The target is an AraC-like DNA-binding protein from Bacteroidota, and the sequence used may be a single domain of it.

Target sequence: MHIDDIKAVYAIKSRLQLNLNEPPNIALLAKEAHMSAPKLRKLFKQTFGKGVFEYYQSTRMQEAAQLLKEKRLTVSEAGYRLGFTNLSHFSRVFEQYMGMKPKKYQSQQ

The site is largely helical. One part includes target K45, F53, E54 and Q57, with a loop carrying K50, while another runs from H89 to G99. The binder is a nanobody (VHH), and each chain is numbered sequentially rather than by an antibody scheme.

Starting nanobody: QVQLVESGGGLVQAGGSLRLSCAASGFTLSDLGTAWYRQAPGKEREWVAAILADDGITKYADSVKGRFTISRDNAKNTVYLQMNSLKPEDTAVYYCYVDSRREYWGQGTQVTVSA

Here is the predicted structure of the unmutated complex.
């Protein structure tokens, strides 16, 4: 793995962390990194142990859990903050990552 | 084209076992994670179990813990739900679910548990 490739995937990781309300566009990220989409997927997974979308989604759910734990937002507000337009959709993804619905999670904090 | 196809449902007596399969095309399930949901007549769909991408972390609803096991075969791009010690309350249509840029559901497979 070349040093420029390493720098590029770390820049992508940082960009994902700053934009949790929008799903990543792999084709665009690969273009900006001057590499093919298959190469980006491979290098990102090799470097961080997770694919690009999984990194984004798991990071979103970690942020959602933190917001609910601090009790500063309602479940709806947390979902919308993370870019969900459908609360049921947010609830399903949160259940998948946390093992319980956001409302139950918040009540236990 | 994206597709999720469930199979393995059927009629079984209480205490019995079934294994459900969810075969995916257009997805790589090791990259996205997969969940099982179920829907009994007159009820909303409810989450049953999930297996996360790559690290294979599994999560279960309280009502199925210890009886159901979710697993993934990456070579076959297929997720399984092993259902043991089945109860009449487990009677439902079981759906495979993936979230990527949008939500995707399979067509469902019927599980019927008789007393």
């Amino acid at each position: 793995m070349h040093i420029d490739d390493i720098k590029a995937v770390y820049a992508i990781k940082s960009r994902l962390q700053l934009n949790l309300n929008e799903p990543p566009n792999i084709a665009l990220l690969a273009k900006e990194a001057h590499m093919s989409a298959p190469k980006l997927r491979k290098l990102f997974k090799q470097t961080f142990g997770k694919g690009v979308f999984e990194y984004y989604q798991s990071t979103r759910m970690q942020e959602a859990a933190q917001l609910l734990k601090e009790k500063r937002l309602t479940v709806s507000e947390a979902g919308y903050r993370l870019g969900f337009t459908n609360l049921s959709h947010f609830s399903r993804v949160f259940e998948q990552y946390m093992g319980m619905k956001p409302k139950k999670y918040q009540s236990q904090q | 084209q994206v597709q999720l196809v469930e199979s393995g449902g059927g009629l079984v007596q209480a205490g019995g076992s079934l294994r459900l399969s969810c075969a995916a095309s257009g997805f790589t399930l090791s990259d996205l994670g997969t969940a099982w949901y179920r829907q009994a007549p007159g009820k909303e769909r409810e989450w049953v179990a999930a297996i996360l991408a790559d690290d294979g972390i599994t999560k279960y609803a309280d009502s199925v813990k210890g009886r159901f096991t979710i697993s993934r075969d990456n070579a076959k791009n297929t997720v399984y739900l092993q259902m043991n010690s089945l109860k009449p309350e487990d009677t439902a249509v079981y759906y495979c679910y993936v979230d990527s840029r949008r939500e995707y559901w399979g067509q469902g497979t019927q599980v019927t548990v008789s007393a």

All structures and binding changes described here come from computation, not from measurement. Every substitution is in the binder, and each step is made from and compared with the current lead, initially the starting nanobody.

## Step 1: A35S

A35S, in CDR1, is predicted to be helpful and is carried forward. The alanine only grazes target Q96, whereas the serine hydrogen-bonds to it. Binder Y37 also gains a hydrogen bond to target E95, although binder D54 loses its salt bridge to target K45. The hydroxyl probably suits this spot because it gives the glutamine a polar partner while adding little bulk.

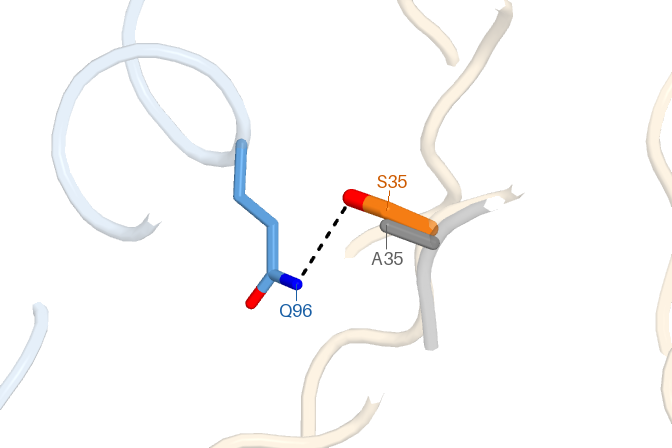
A35S beside target Q96, with the old side chain in gray, the new one in orange and target residues in blue. Each close-up shows one of several predicted models, with close polar atoms joined by dashes; the description keeps to bonds found in a majority of the models.

## Step 2: L32N and G33F

With L32N and G33F together in CDR1, computed binding goes down sharply. In the current lead, binder L32 rests against target F53, and binder G33 lightly brushes target E54 and Q96. The variant cannot be placed reliably, so its contacts are unknown. Losing a hydrophobic partner for the aromatic ring and crowding the glycine's position are both plausible causes.

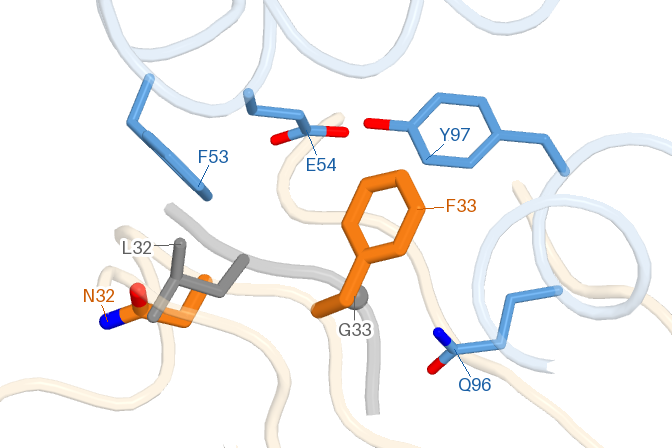
G33F and L32N with target F53, E54, Q96 and Y97.

## Step 3: D54N

D54N, in CDR2, is predicted to be harmless but brings no gain, so the current lead stays. The aspartate forms a salt bridge with target K50 but also lies near the like charge of target E54. The asparagine remains against K50 and hydrogen-bonds to the backbone of target G49. Removing the charge gives up an attraction and a repulsion, which may roughly cancel.

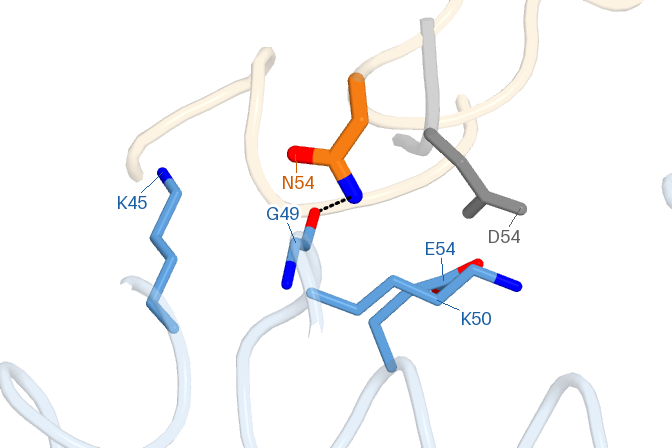
D54N with target K45, G49, K50 and E54.

## Step 4: D31W and A53L

D31W in CDR1, combined with A53L in CDR2, is predicted to be very harmful. Binder D31 forms a salt bridge with target K45, which the tryptophan trades for packing against target R41, K45 and G51. The alanine lies against target E54, and the leucine reaches target K50 as well. Hydrophobic bulk seems a poor exchange for charge pairing on this charged surface, though the two substitutions cannot be judged separately here.

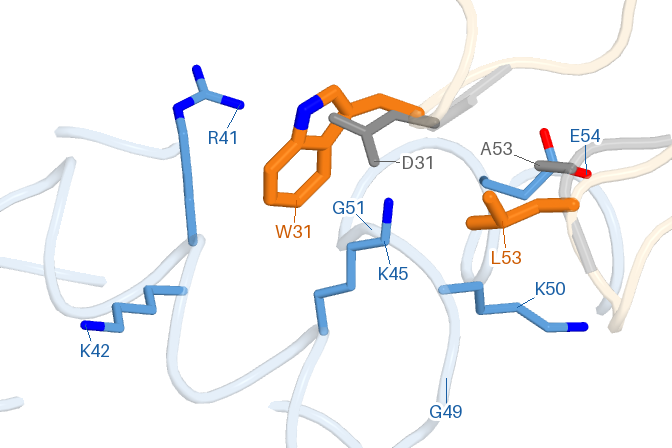
D31W and A53L among target R41, K42, K45, G49, K50, G51 and E54.

## Step 5: A53G and S100F

Computed binding goes up with A53G in CDR2 and S100F in CDR3, and this variant becomes the current lead. Where the alanine packed against target E54, the glycine hydrogen-bonds to it through the backbone. The serine hardly reaches target F53, but the phenylalanine settles against it.

Nearby, binder D54 regains its salt bridge to target K45 and hydrogen-bonds to the backbone of target G51, while binder D55 pairs with target K50. Glycine may let CDR2 sit closer, and the new ring may cover exposed hydrophobic surface, but the credit belongs to the pair.

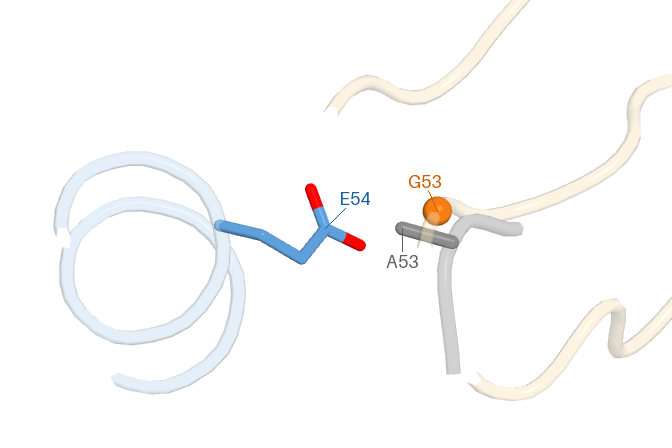
A53G beside target E54.

## Step 6: S30L and F100V

S30L in CDR1 and F100V in CDR3 are together predicted to be harmful. Binder residue 30 only skims target K45 as either serine or leucine, and the valine still contacts target F53. Binder D31 gains contact with target G51, but binder D54 loses its hydrogen bond to that residue and binder D55 loses its salt bridge to target K50. The loss may reflect these broken CDR2 links or the smaller side chain against F53.

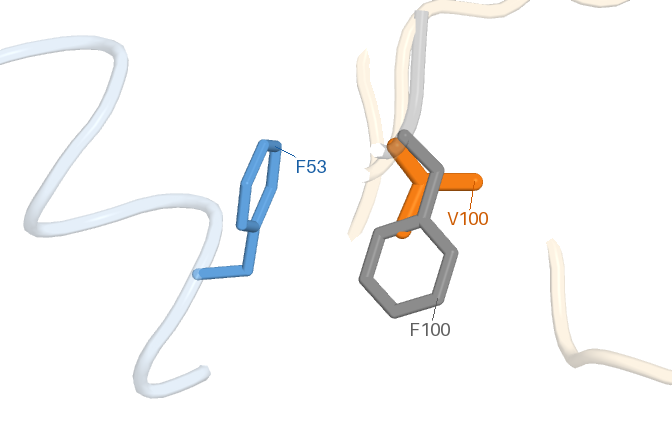
F100V beside target F53.

## Step 7: Y97M and F100H

Pairing Y97M with F100H, both in CDR3, makes computed binding go down steeply. Binder Y97 lies against target R92, whereas the methionine makes only glancing contact with target R92 and Q96. The histidine stays on target F53, and binder E103 adds packing against R92. A flat ring is a good partner for arginine, so its removal is a likely cause, although the more polar histidine may contribute.

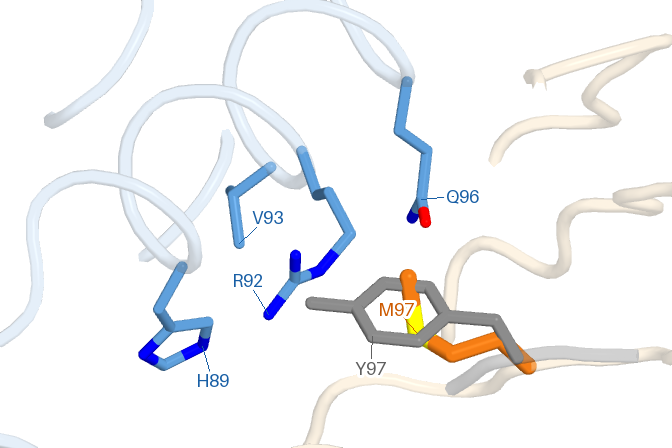
Y97M with target H89, R92, V93 and Q96.

## Step 8: L32Y and G33N

The CDR1 substitutions L32Y and G33N are predicted to be strongly harmful in combination. The tyrosine keeps the leucine's contact with target F53. Unlike the glycine, the asparagine presses against target Y97 and hydrogen-bonds to it, and binder Y97 gains contact with target Q96.

However, binder L52 leaves target Q96, binder F100 leaves target F53, and binder D54 loses target K45 and sits near the negative charge of target E54. The larger side chains appear to displace their neighbors.

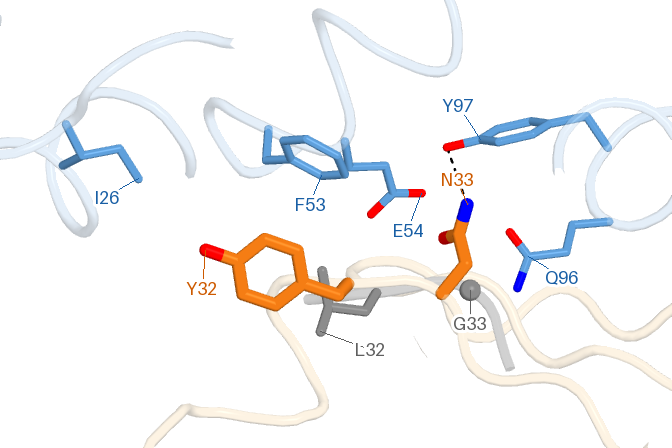
G33N and L32Y with target I26, F53, E54, Q96 and Y97.

## Step 9: D31S

For D31S, in CDR1, computed binding goes down by a large margin. The salt bridge to target K45 disappears, and the serine finds no lasting partner. The nanobody shifts position, losing the hydrogen bond from binder G53 to target E54 and the contact of binder R101 with target P23. This suggests that the aspartate's charge helps to anchor the whole pose.

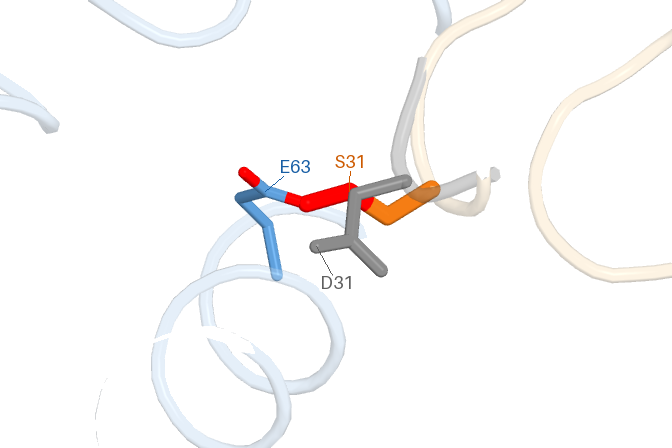
D31S with target E63, the earlier binder superimposed on the variant's pose.

## Step 10: S35H

S35H, in CDR1, is predicted to be very harmful. The serine hydrogen-bonds to target Q96, while the histidine variant yields no trustworthy placement. Histidine can also form hydrogen bonds, so size is the likelier problem at a position that accommodates alanine and serine.

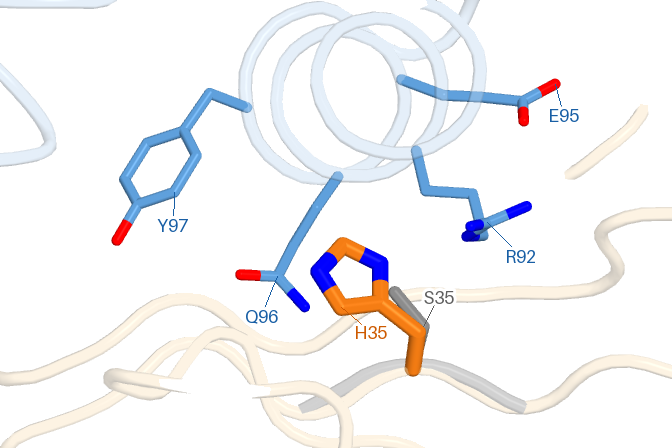
S35H superimposed on the earlier design's pose, with target R92, E95, Q96 and Y97.

## Step 11: G33N

G33N alone, in CDR1, makes computed binding go down sharply. The glycine just brushes target E54, Q96 and Y97, whereas the asparagine again contacts and hydrogen-bonds to target Y97. The backbone of binder S30 also gains a hydrogen bond to target K45.

Against this, binder L52 loses both target Q96 and Y97, and binder D54 loses its salt bridge to K45. A large predicted loss therefore does not require the L32Y of step 8. A side chain at position 33 probably takes space that CDR2 needs.

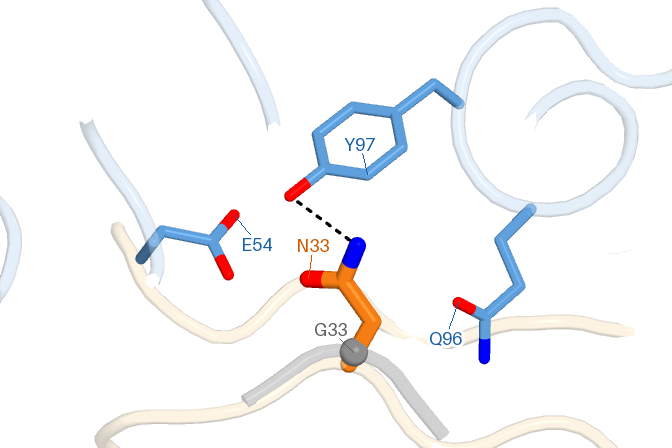
G33N with target E54, Q96 and Y97.

## Step 12: Y97L

Y97L, in CDR3, is predicted to be highly harmful. The tyrosine's packing against target R92 dwindles to a slight touch with leucine, and added contact between binder E103 and R92 does not compensate. Together with the methionine of step 7, this suggests that hydrophobicity alone cannot replace an aromatic face against the arginine.

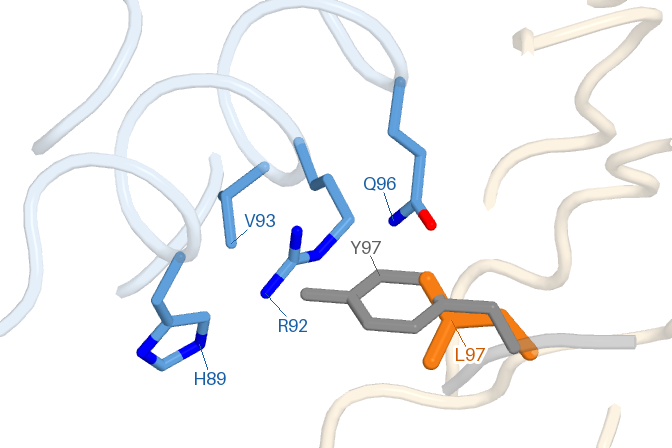
Y97L with target H89, R92, V93 and Q96.

## Step 13: G33Q and D55Q

Computed binding goes down greatly when G33Q in CDR1 accompanies D55Q in CDR2. In the current lead, binder G33 sits lightly against target E54, Q96 and Y97, and binder D55 pairs with target K50. No dependable pose emerges for the variant. The result fits crowding at position 33, but the loss of the aspartate's charge may also matter.

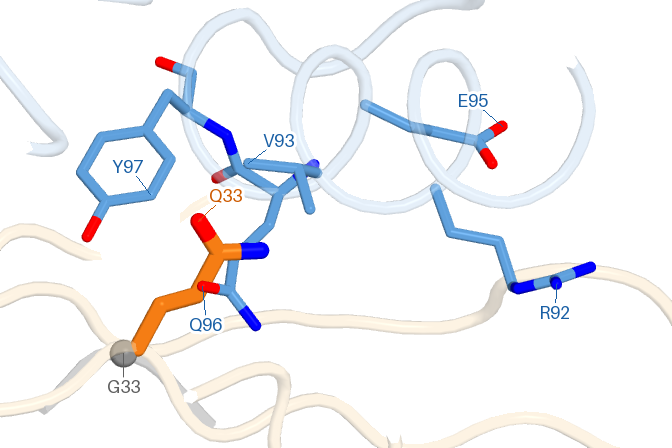
G33Q superimposed on the earlier design's pose, with target R92, V93, E95, Q96 and Y97.

## Step 14: D55N and Y97F

D55N in CDR2 with Y97F in CDR3 is predicted to be harmful. The asparagine loses the aspartate's salt bridge to target K50 and makes no stable contact, and binder D54 loses its links to target K45 and G51. The phenylalanine preserves the tyrosine's packing against target R92, which may explain why the loss is smaller than with methionine or leucine. The contacts point toward CDR2, but a role for the tyrosine hydroxyl cannot be excluded.

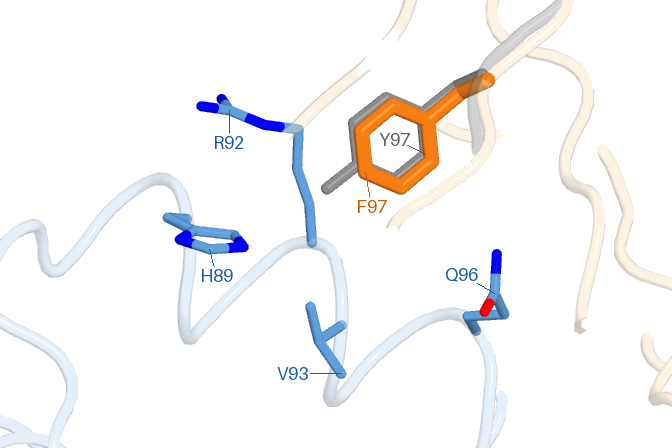
Y97F with target H89, R92, V93 and Q96.

## Step 15: D31R

With D31R in CDR1, computed binding goes down steeply. The arginine cannot replace the salt bridge to target K45 and has no consistent target contact. The pose moves, and binder G53 loses its hydrogen bond to target E54, while binder D54 loses target K45 and G51. Arginine may repel the lysine, but neutral serine also fares badly, so the missing negative charge is the simplest shared explanation.

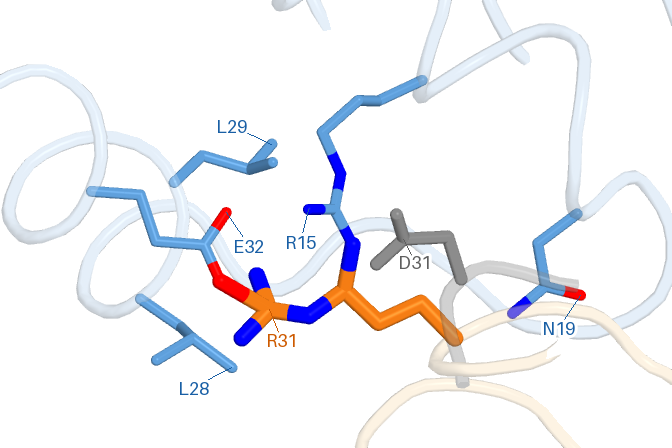
D31R with target R15, N19, L28, L29 and E32, the earlier binder superimposed on the variant's pose.

## Step 16: L52F

L52F, in CDR2, is predicted to be harmful. The phenylalanine keeps the leucine's contacts with target Q96 and Y97 and extends to target E54. Binder Y37 gains a hydrogen bond to the backbone of target R92, and binder K59 meets target Y97. However, binder S35 and A50 both lose target Q96, and binder D54 no longer lies against target K50. The larger ring probably disturbs the close fit around the glutamine.

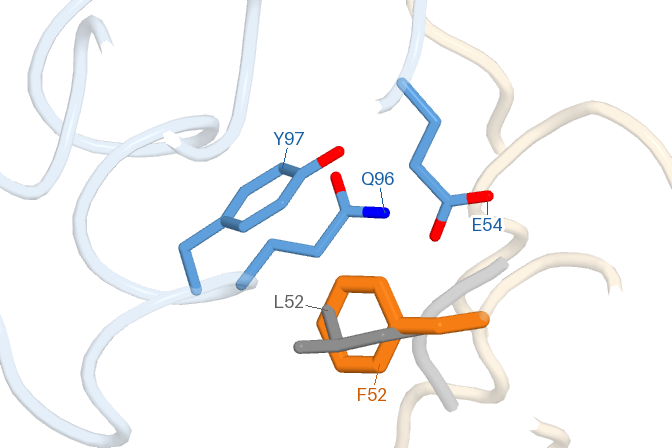
L52F with target E54, Q96 and Y97.

## The final design

The best design overall is that of step 5, carrying A35S, A53G and S100F. Its computed binding is far better than that of the starting nanobody, and its interface is predicted with confidence.

Final nanobody: QVQLVESGGGLVQAGGSLRLSCAASGFTLSDLGTSWYRQAPGKEREWVAAILGDDGITKYADSVKGRFTISRDNAKNTVYLQMNSLKPEDTAVYYCYVDFRREYWGQGTQVTVSA

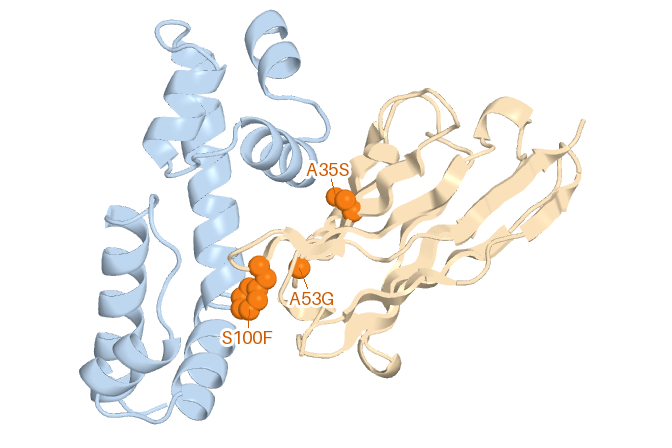
The whole final complex, with the target in pale blue, the binder in pale orange and side chains that differ from the start as orange spheres.

## What the predictions favor

The predictions favor acidic side chains opposite target K45 and K50. Binder D31 has the clearest support, while D55 is changed only alongside other substitutions, and position 54 tolerates asparagine in an earlier lead. Around target Q96 and Y97, they favor a close fit, with glycine at binder position 33, serine at 35 and leucine at 52.

An aromatic ring at binder position 97 suits target R92. Binder L32 and F100 cover target F53, and binder G53 offers its backbone to target E54, although none of these is tested alone. Binder Y37, W47, D99, R101, E103 and W105 also contribute contacts but are never varied.

The changes to avoid are removing the negative charge at binder position 31, placing an aliphatic side chain at 97, and adding bulk at 33, 35 or 52. Even a new hydrogen bond can accompany lower computed binding when neighboring contacts are lost.